The target is a DUF427 domain-containing protein from Hyphomonadaceae.

Target sequence: MRRHLEPSPDHPISIESKATPVRIILAGEPVLVSRSHLELREASYPPALYLPHEEMDLSHLVPSDHSTWCPYKGEASYYHLRQADGTMVENAVWTYETPFPAVASIKNALAVYPDRVDAIQVG

Starting nanobody, numbered sequentially along the chain: EVQLVESGGGLVQPGGSLRLSCVGSGRSFSTYSMGWYRQAPGQEPEFLARIYPDGIINYADSVKGRFTISRDLAKSTVYLQMDYLKPEDTAVYYCNALIGEPHEEAWGQGTQVTVSS

All structures and outcomes here were computed, and none was confirmed by experiment.

## Step 1: His103Trp

His103, in the nanobody's CDR3, lay against target Cys70 and Pro71. With tryptophan there, predicted binding was stronger, and the substitution was kept. Trp103 retained those neighbours and also reached target His11 and Tyr72, so its broader ring probably covered surface that histidine was too small to fill.

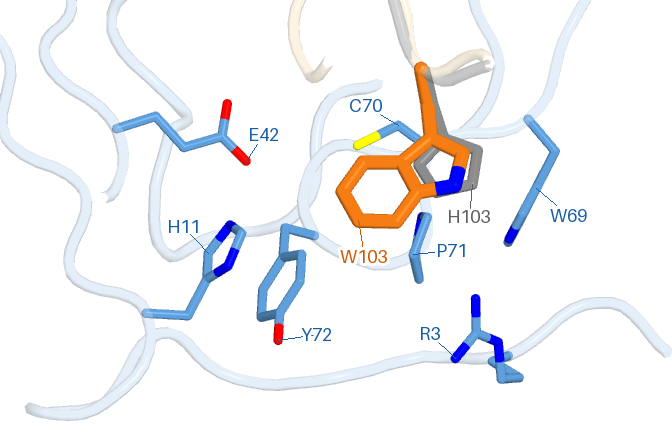
His103Trp near target His11, Cys70, Pro71 and Tyr72, with the old side chain gray, the new one orange and target residues blue. In every panel, a dashed line is a polar contact in that particular model; only those that persist from model to model count as bonds in the text.

## Step 2: Pro102Val

The adjacent CDR3 residue, Pro102, rested on target Trp94 and Tyr113. Valine was predicted to weaken binding, so proline stayed. Val102 still touched Trp94 and made backbone hydrogen bonds to target Lys73 and Tyr96, but the nanobody shifted, and its Ser33 lost hold of target Tyr45. Proline restricts the backbone and may have kept CDR3 in a shape that suited the rest of the interface.

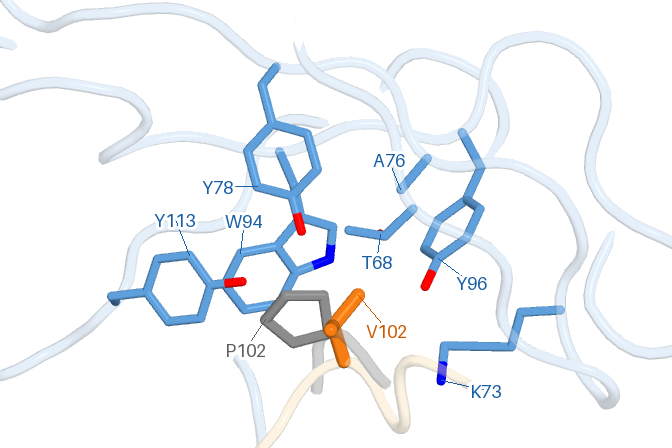
Pro102Val with target Lys73, Trp94, Tyr96 and Tyr113.

## Step 3: Asp54Asn/Gly100Ile

Asp54 in CDR2 only grazed target Ser44, while Gly100 in CDR3 made a backbone hydrogen bond to target Lys73. The double substitution was more likely to bind, by the model, and became the best design so far.

Asn54 hydrogen-bonded to the Ser44 backbone and touched target Pro46, and Ile100 settled against target Glu42 and Tyr45. Binder Asn58 also gained a hydrogen bond to Ser44, while binder Glu101 traded its bond to target Tyr50 for one to Tyr96. An amide can donate a hydrogen bond where a carboxylate cannot, and isoleucine supplies nonpolar surface that glycine lacks. Either or both could have helped.

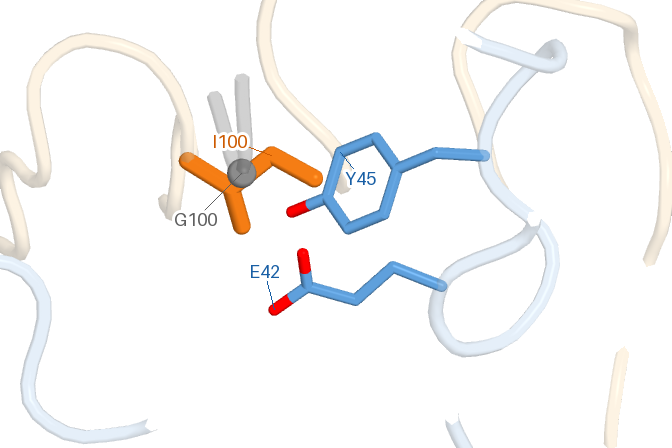
Gly100Ile with target Glu42 and Tyr45.

## Step 4: Asn54Tyr/Pro102Met

Binder Asn54 held the target's Ser44 backbone and Pro46, and binder Pro102 now lay against target Thr68 and Tyr113. Replacing both made predicted binding much weaker, and the pair was discarded. The model could not place the nanobody reliably, leaving no contacts to interpret. Loss of the amide or of proline's rigidity could have been responsible.

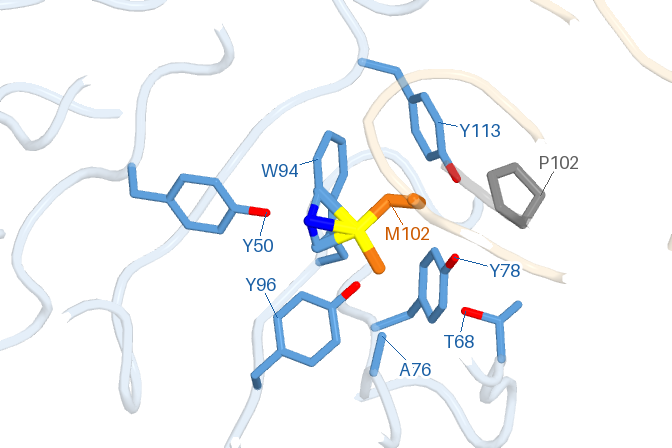
Pro102Met with target Thr68, Trp94 and Tyr113.

## Step 5: Ile56His/Leu98Met

Ile56 in CDR2 leaned on target Ser44. Leu98 in CDR3 touched target Tyr45 and hydrogen-bonded to it through the backbone. This variant was less likely to bind, by the model, and was set aside. His56 still met Ser44, and Met98 kept the backbone bond but not the packing. Binder Asn54 and Asn58 both lost their hydrogen bonds to Ser44, which may explain the decline, though neither substitution could be blamed individually.

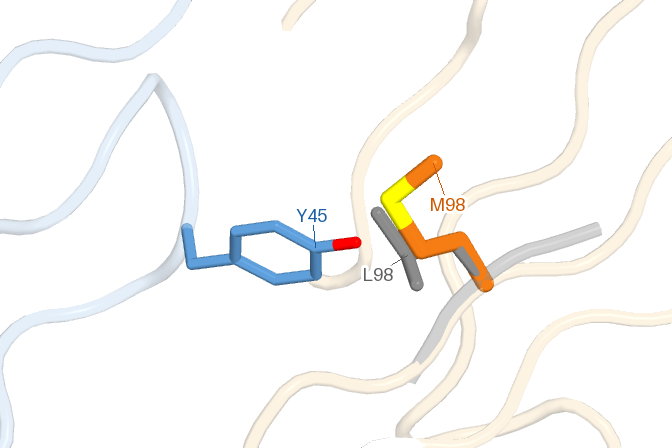
Leu98Met with target Tyr45.

## Step 6: Asn54Ile/Glu101Leu

Here the binder's Asn54, bonded to the target's Ser44 backbone, changed along with Glu101 in CDR3. That glutamate sat near the like charge of target Glu42, but formed a salt bridge with Lys73, hydrogen-bonded to Tyr96 and touched Trp94. The pair was predicted to weaken binding greatly and was dropped. Ile54 found no lasting contact, and Leu101 kept only Trp94. Any relief of charge repulsion was apparently outweighed by polar interactions lost in one or both loops.

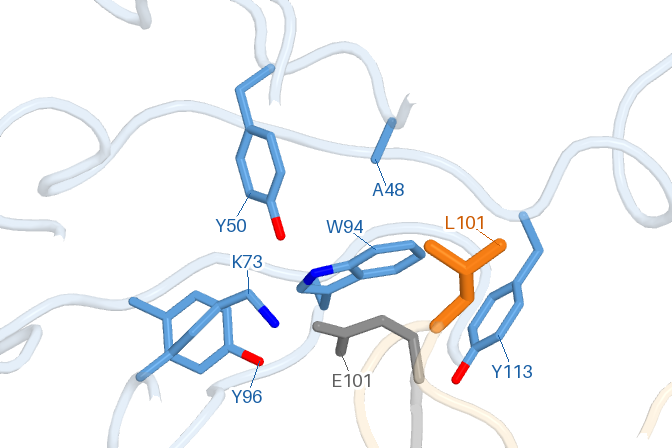
Glu101Leu with target Lys73, Trp94 and Tyr96.

## Step 7: Ser33Tyr

Ser33 in CDR1 sat against target Tyr45 and hydrogen-bonded to it. Tyrosine left the nanobody far less likely to bind, by the model, and serine was retained. No dependable arrangement of the complex emerged. Both side chains carry a hydroxyl, but tyrosine holds it much farther out, and its ring probably crowded the space that Tyr45 needed.

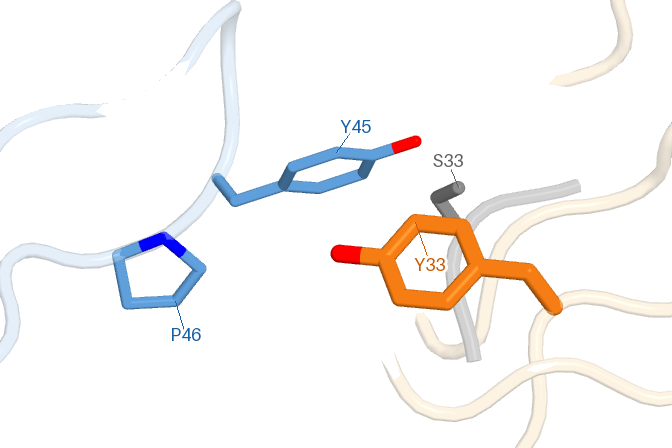
Ser33Tyr with target Tyr45 and Pro46.

## Step 8: Asn54Leu

This time binder Asn54, which contacted target Ser44 and Pro46, changed alone. Predicted binding was much weaker with leucine, so asparagine remained. Leu54 still touched Pro46 but could not hydrogen-bond to the Ser44 backbone. Because the two side chains are similar in size, the comparison pointed to the polar amide as the useful feature.

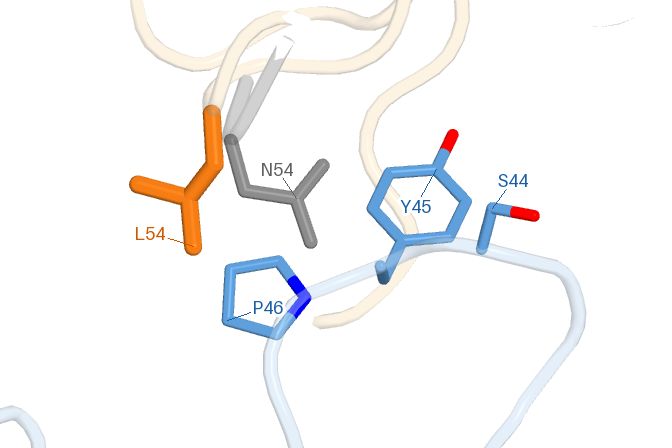
Asn54Leu with target Ser44, Tyr45 and Pro46.

## Step 9: Tyr52Phe

Tyr52 in CDR2 lay along the target loop formed by Ala43, Ser44 and Tyr45. Removing its hydroxyl was predicted to weaken binding sharply, and the substitution was not kept. Phe52 stayed against Ser44 and Tyr45 and lost only Ala43. The hydroxyl had shown no hydrogen bond to the target, so the contacts did not explain so large an effect.

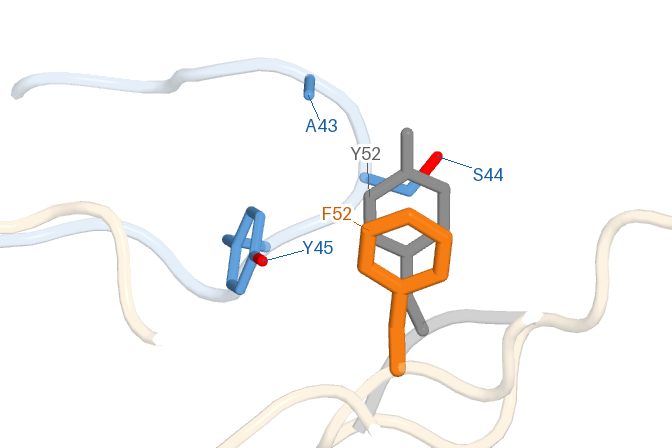
Tyr52Phe with target Ala43, Ser44 and Tyr45.

## Step 10: Ile100Leu

Binder Ile100 rested against target Glu42 and Tyr45. Its isomer leucine gave stronger predicted binding, and this became the best design so far. Leu100 had the same neighbours, while binder Pro53 gained a contact with target Pro46. The contacts said little more, but moving the branch point away from the backbone may have let the loops seat more comfortably.

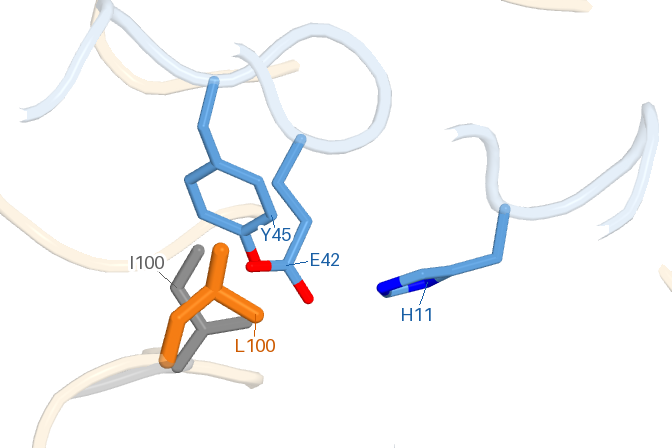
Ile100Leu with target His11, Glu42 and Tyr45.

## Step 11: Ile99Leu/Leu100Trp

In CDR3, Ile99 just brushed target Tyr45, and Leu100 lay against Glu42 and Tyr45. With both replaced, the design was much less likely to bind, by the model, and was abandoned. Leu99 skimmed target Tyr113, and Trp100 extended to target Pro46. However, binder Asn54 lost Pro46, and the hydrogen bonds from binder Asn58 to Ser44 and Leu98 to Tyr45 disappeared. The bulky ring may have displaced its neighbours, although a contribution from Leu99 could not be excluded.

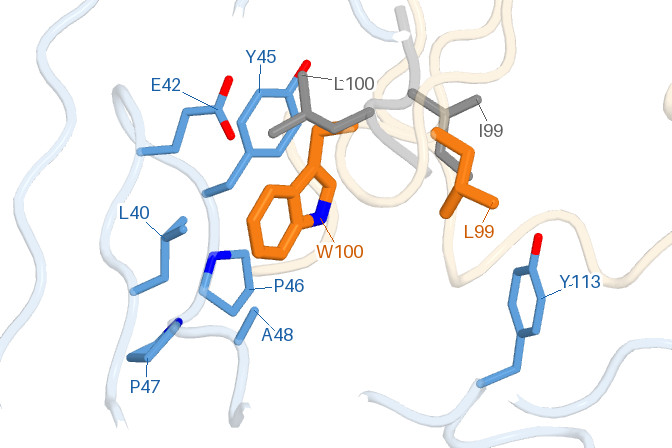
Ile99Leu/Leu100Trp with target Glu42, Tyr45, Pro46 and Tyr113.

## Step 12: Leu100Asp

Binder Leu100, beside target Glu42 and Tyr45, was next changed alone. Aspartate was predicted to weaken binding, so leucine stayed. Asp100 touched the same residues but brought a negative charge close to Glu42. Binder Pro53 and Asn54 lost target Pro46, and binder Asn58 lost its bond to Ser44. Charge repulsion and reduced nonpolar surface were the likely causes.

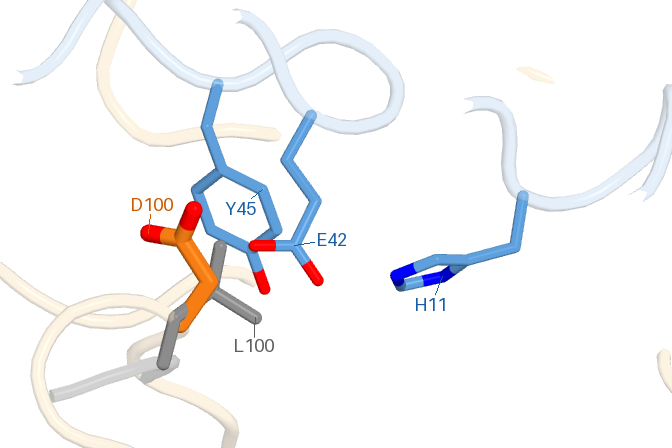
Leu100Asp with target His11, Glu42 and Tyr45.

## Step 13: Pro53Ile

Pro53 in CDR2 nestled against target Tyr45 and Pro46. Predicted binding became far weaker with isoleucine, which was rejected. Ile53 made no persistent contact, binder Asn54 lost both Ser44 and Pro46, and binder Leu98 lost its backbone bond to Tyr45. The proline probably shaped the CDR2 turn as well as touching the target, a role that another nonpolar residue need not fill.

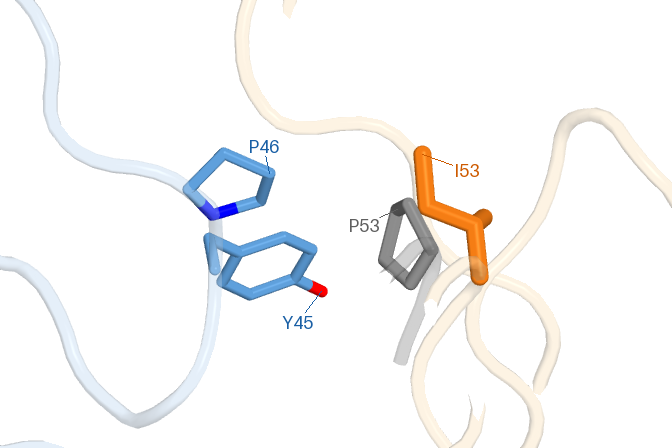
Pro53Ile with target Tyr45 and Pro46.

## Step 14: Ser33Tyr/Trp103Leu

Binder Ser33 hydrogen-bonded to target Tyr45, and binder Trp103 covered target His11, Cys70, Pro71 and Tyr72. Together the substitutions were predicted to weaken binding severely, and neither was carried forward. The nanobody moved, putting Tyr33 against target Pro46 and Leu103 against Tyr45, while binder Tyr52 and Pro53 came away from Tyr45. Ser33Tyr had already been very damaging alone in step 7, so this revealed little about leucine at position 103.

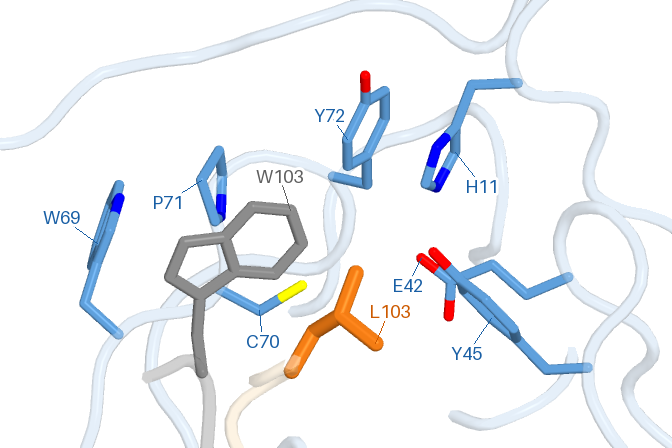
Trp103Leu with target His11, Tyr45, Cys70, Pro71 and Tyr72.

## Step 15: Asn54Ile

Isoleucine again replaced binder Asn54, the partner of target Ser44 and Pro46, now as a single substitution. By the model, the result was far less likely to bind, and asparagine was kept. Ile54 did not engage the target consistently, and the hydrogen bonds from binder Asn58 to Ser44 and Glu101 to target Tyr96 were lost. As with leucine, the missing amide seemed the likely cause. This substitution might also have accounted for step 6, leaving the effect of Glu101Leu unresolved.

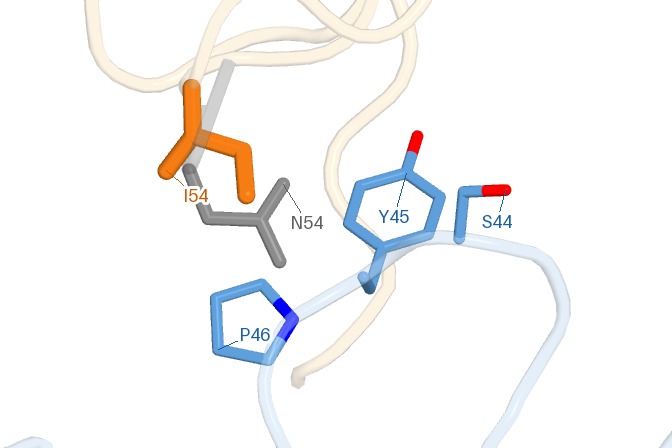
Asn54Ile with target Ser44, Tyr45 and Pro46.

## Step 16: Asn58Tyr

Asn58, at the end of CDR2, hydrogen-bonded to target Ser44. Tyrosine made predicted binding much weaker and was not adopted. Tyr58 still bonded to Ser44, but binder Asn54 lost target Pro46, and binder Glu101 lost its packing against target Tyr96 and its backbone bond to Tyr113. Making the same bond with a longer side chain may have nudged the other contacts out of register.

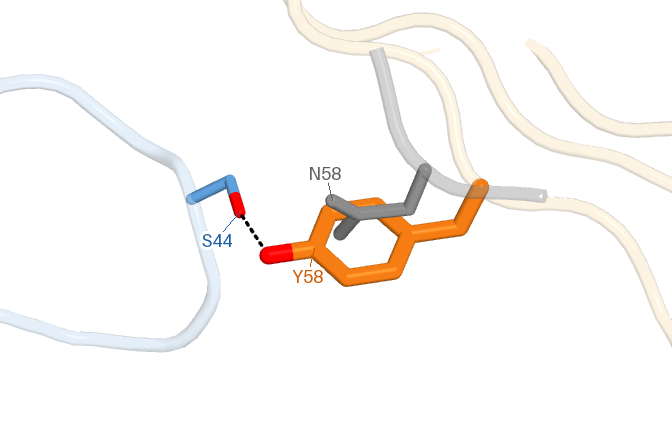
Asn58Tyr with target Ser44.

## Step 17: Pro102Val

Valine was tried again at binder position 102, where proline now rested on target Thr68. Predicted binding was weaker than for the best design so far, and proline remained. Val102 made a backbone hydrogen bond to Thr68 and touched target Trp94, but the nanobody shifted, bringing its Arg27 near target Glu90 and Arg116. Binder Asn54 and Ile56 lost their contacts with Ser44. As in step 2, proline seemed to matter for holding the overall pose.

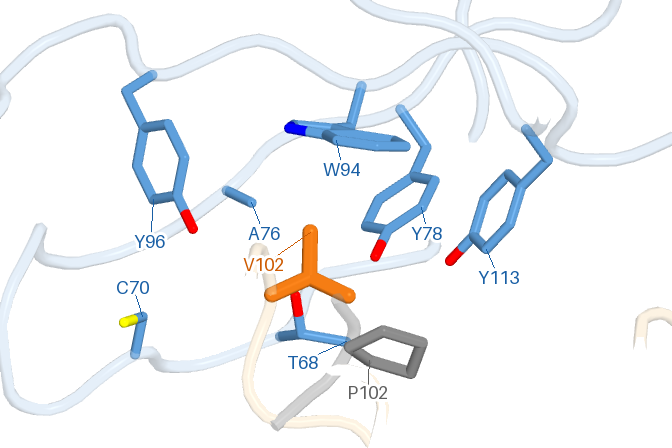
Pro102Val with target Thr68, Trp94, Tyr96 and Tyr113.

## The final design

The best design overall came from step 10 and differed from the start by Asp54Asn/Gly100Leu/His103Trp. Its predicted binding was far stronger than the starting nanobody's, and its interface was modelled with confidence.

Final sequence: EVQLVESGGGLVQPGGSLRLSCVGSGRSFSTYSMGWYRQAPGQEPEFLARIYPNGIINYADSVKGRFTISRDLAKSTVYLQMDYLKPEDTAVYYCNALILEPWEEAWGQGTQVTVSS

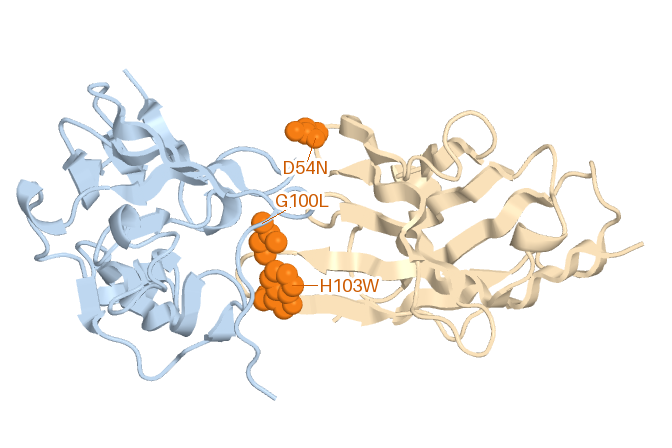
The whole final complex, with the target pale blue, the nanobody pale orange and the side chains that differ from the start as orange spheres.

## What this target wants

The predictions favored a close fit around the target loop from Ala43 to Pro46. On the binder, that meant a small Ser33 bonded to target Tyr45, Tyr52 with its hydroxyl intact, a rigid Pro53, and the amides of Asn54 and Asn58 bonded to target Ser44. Binder Ile56 and Leu98 completed this patch, though they were only tested together.

In CDR3, the model preferred a medium-sized nonpolar residue at 100, leucine over isoleucine, against target Glu42 and Tyr45. It also favored proline at 102 and a broad tryptophan ring at 103, spanning target His11 and Cys70 to Tyr72. Binder Glu101 linked target Lys73, Trp94, Tyr96 and Tyr113, but its charge was never tested in isolation.

The predictions argued against tyrosine at binder positions 33 and 58, phenylalanine at 52, nonpolar residues at 54, an acid at 100 and, less certainly, tryptophan at 100. They also disfavored the replacements tried for either proline. New local contacts generally did not compensate when the hold on target Ser44 and Tyr45 loosened.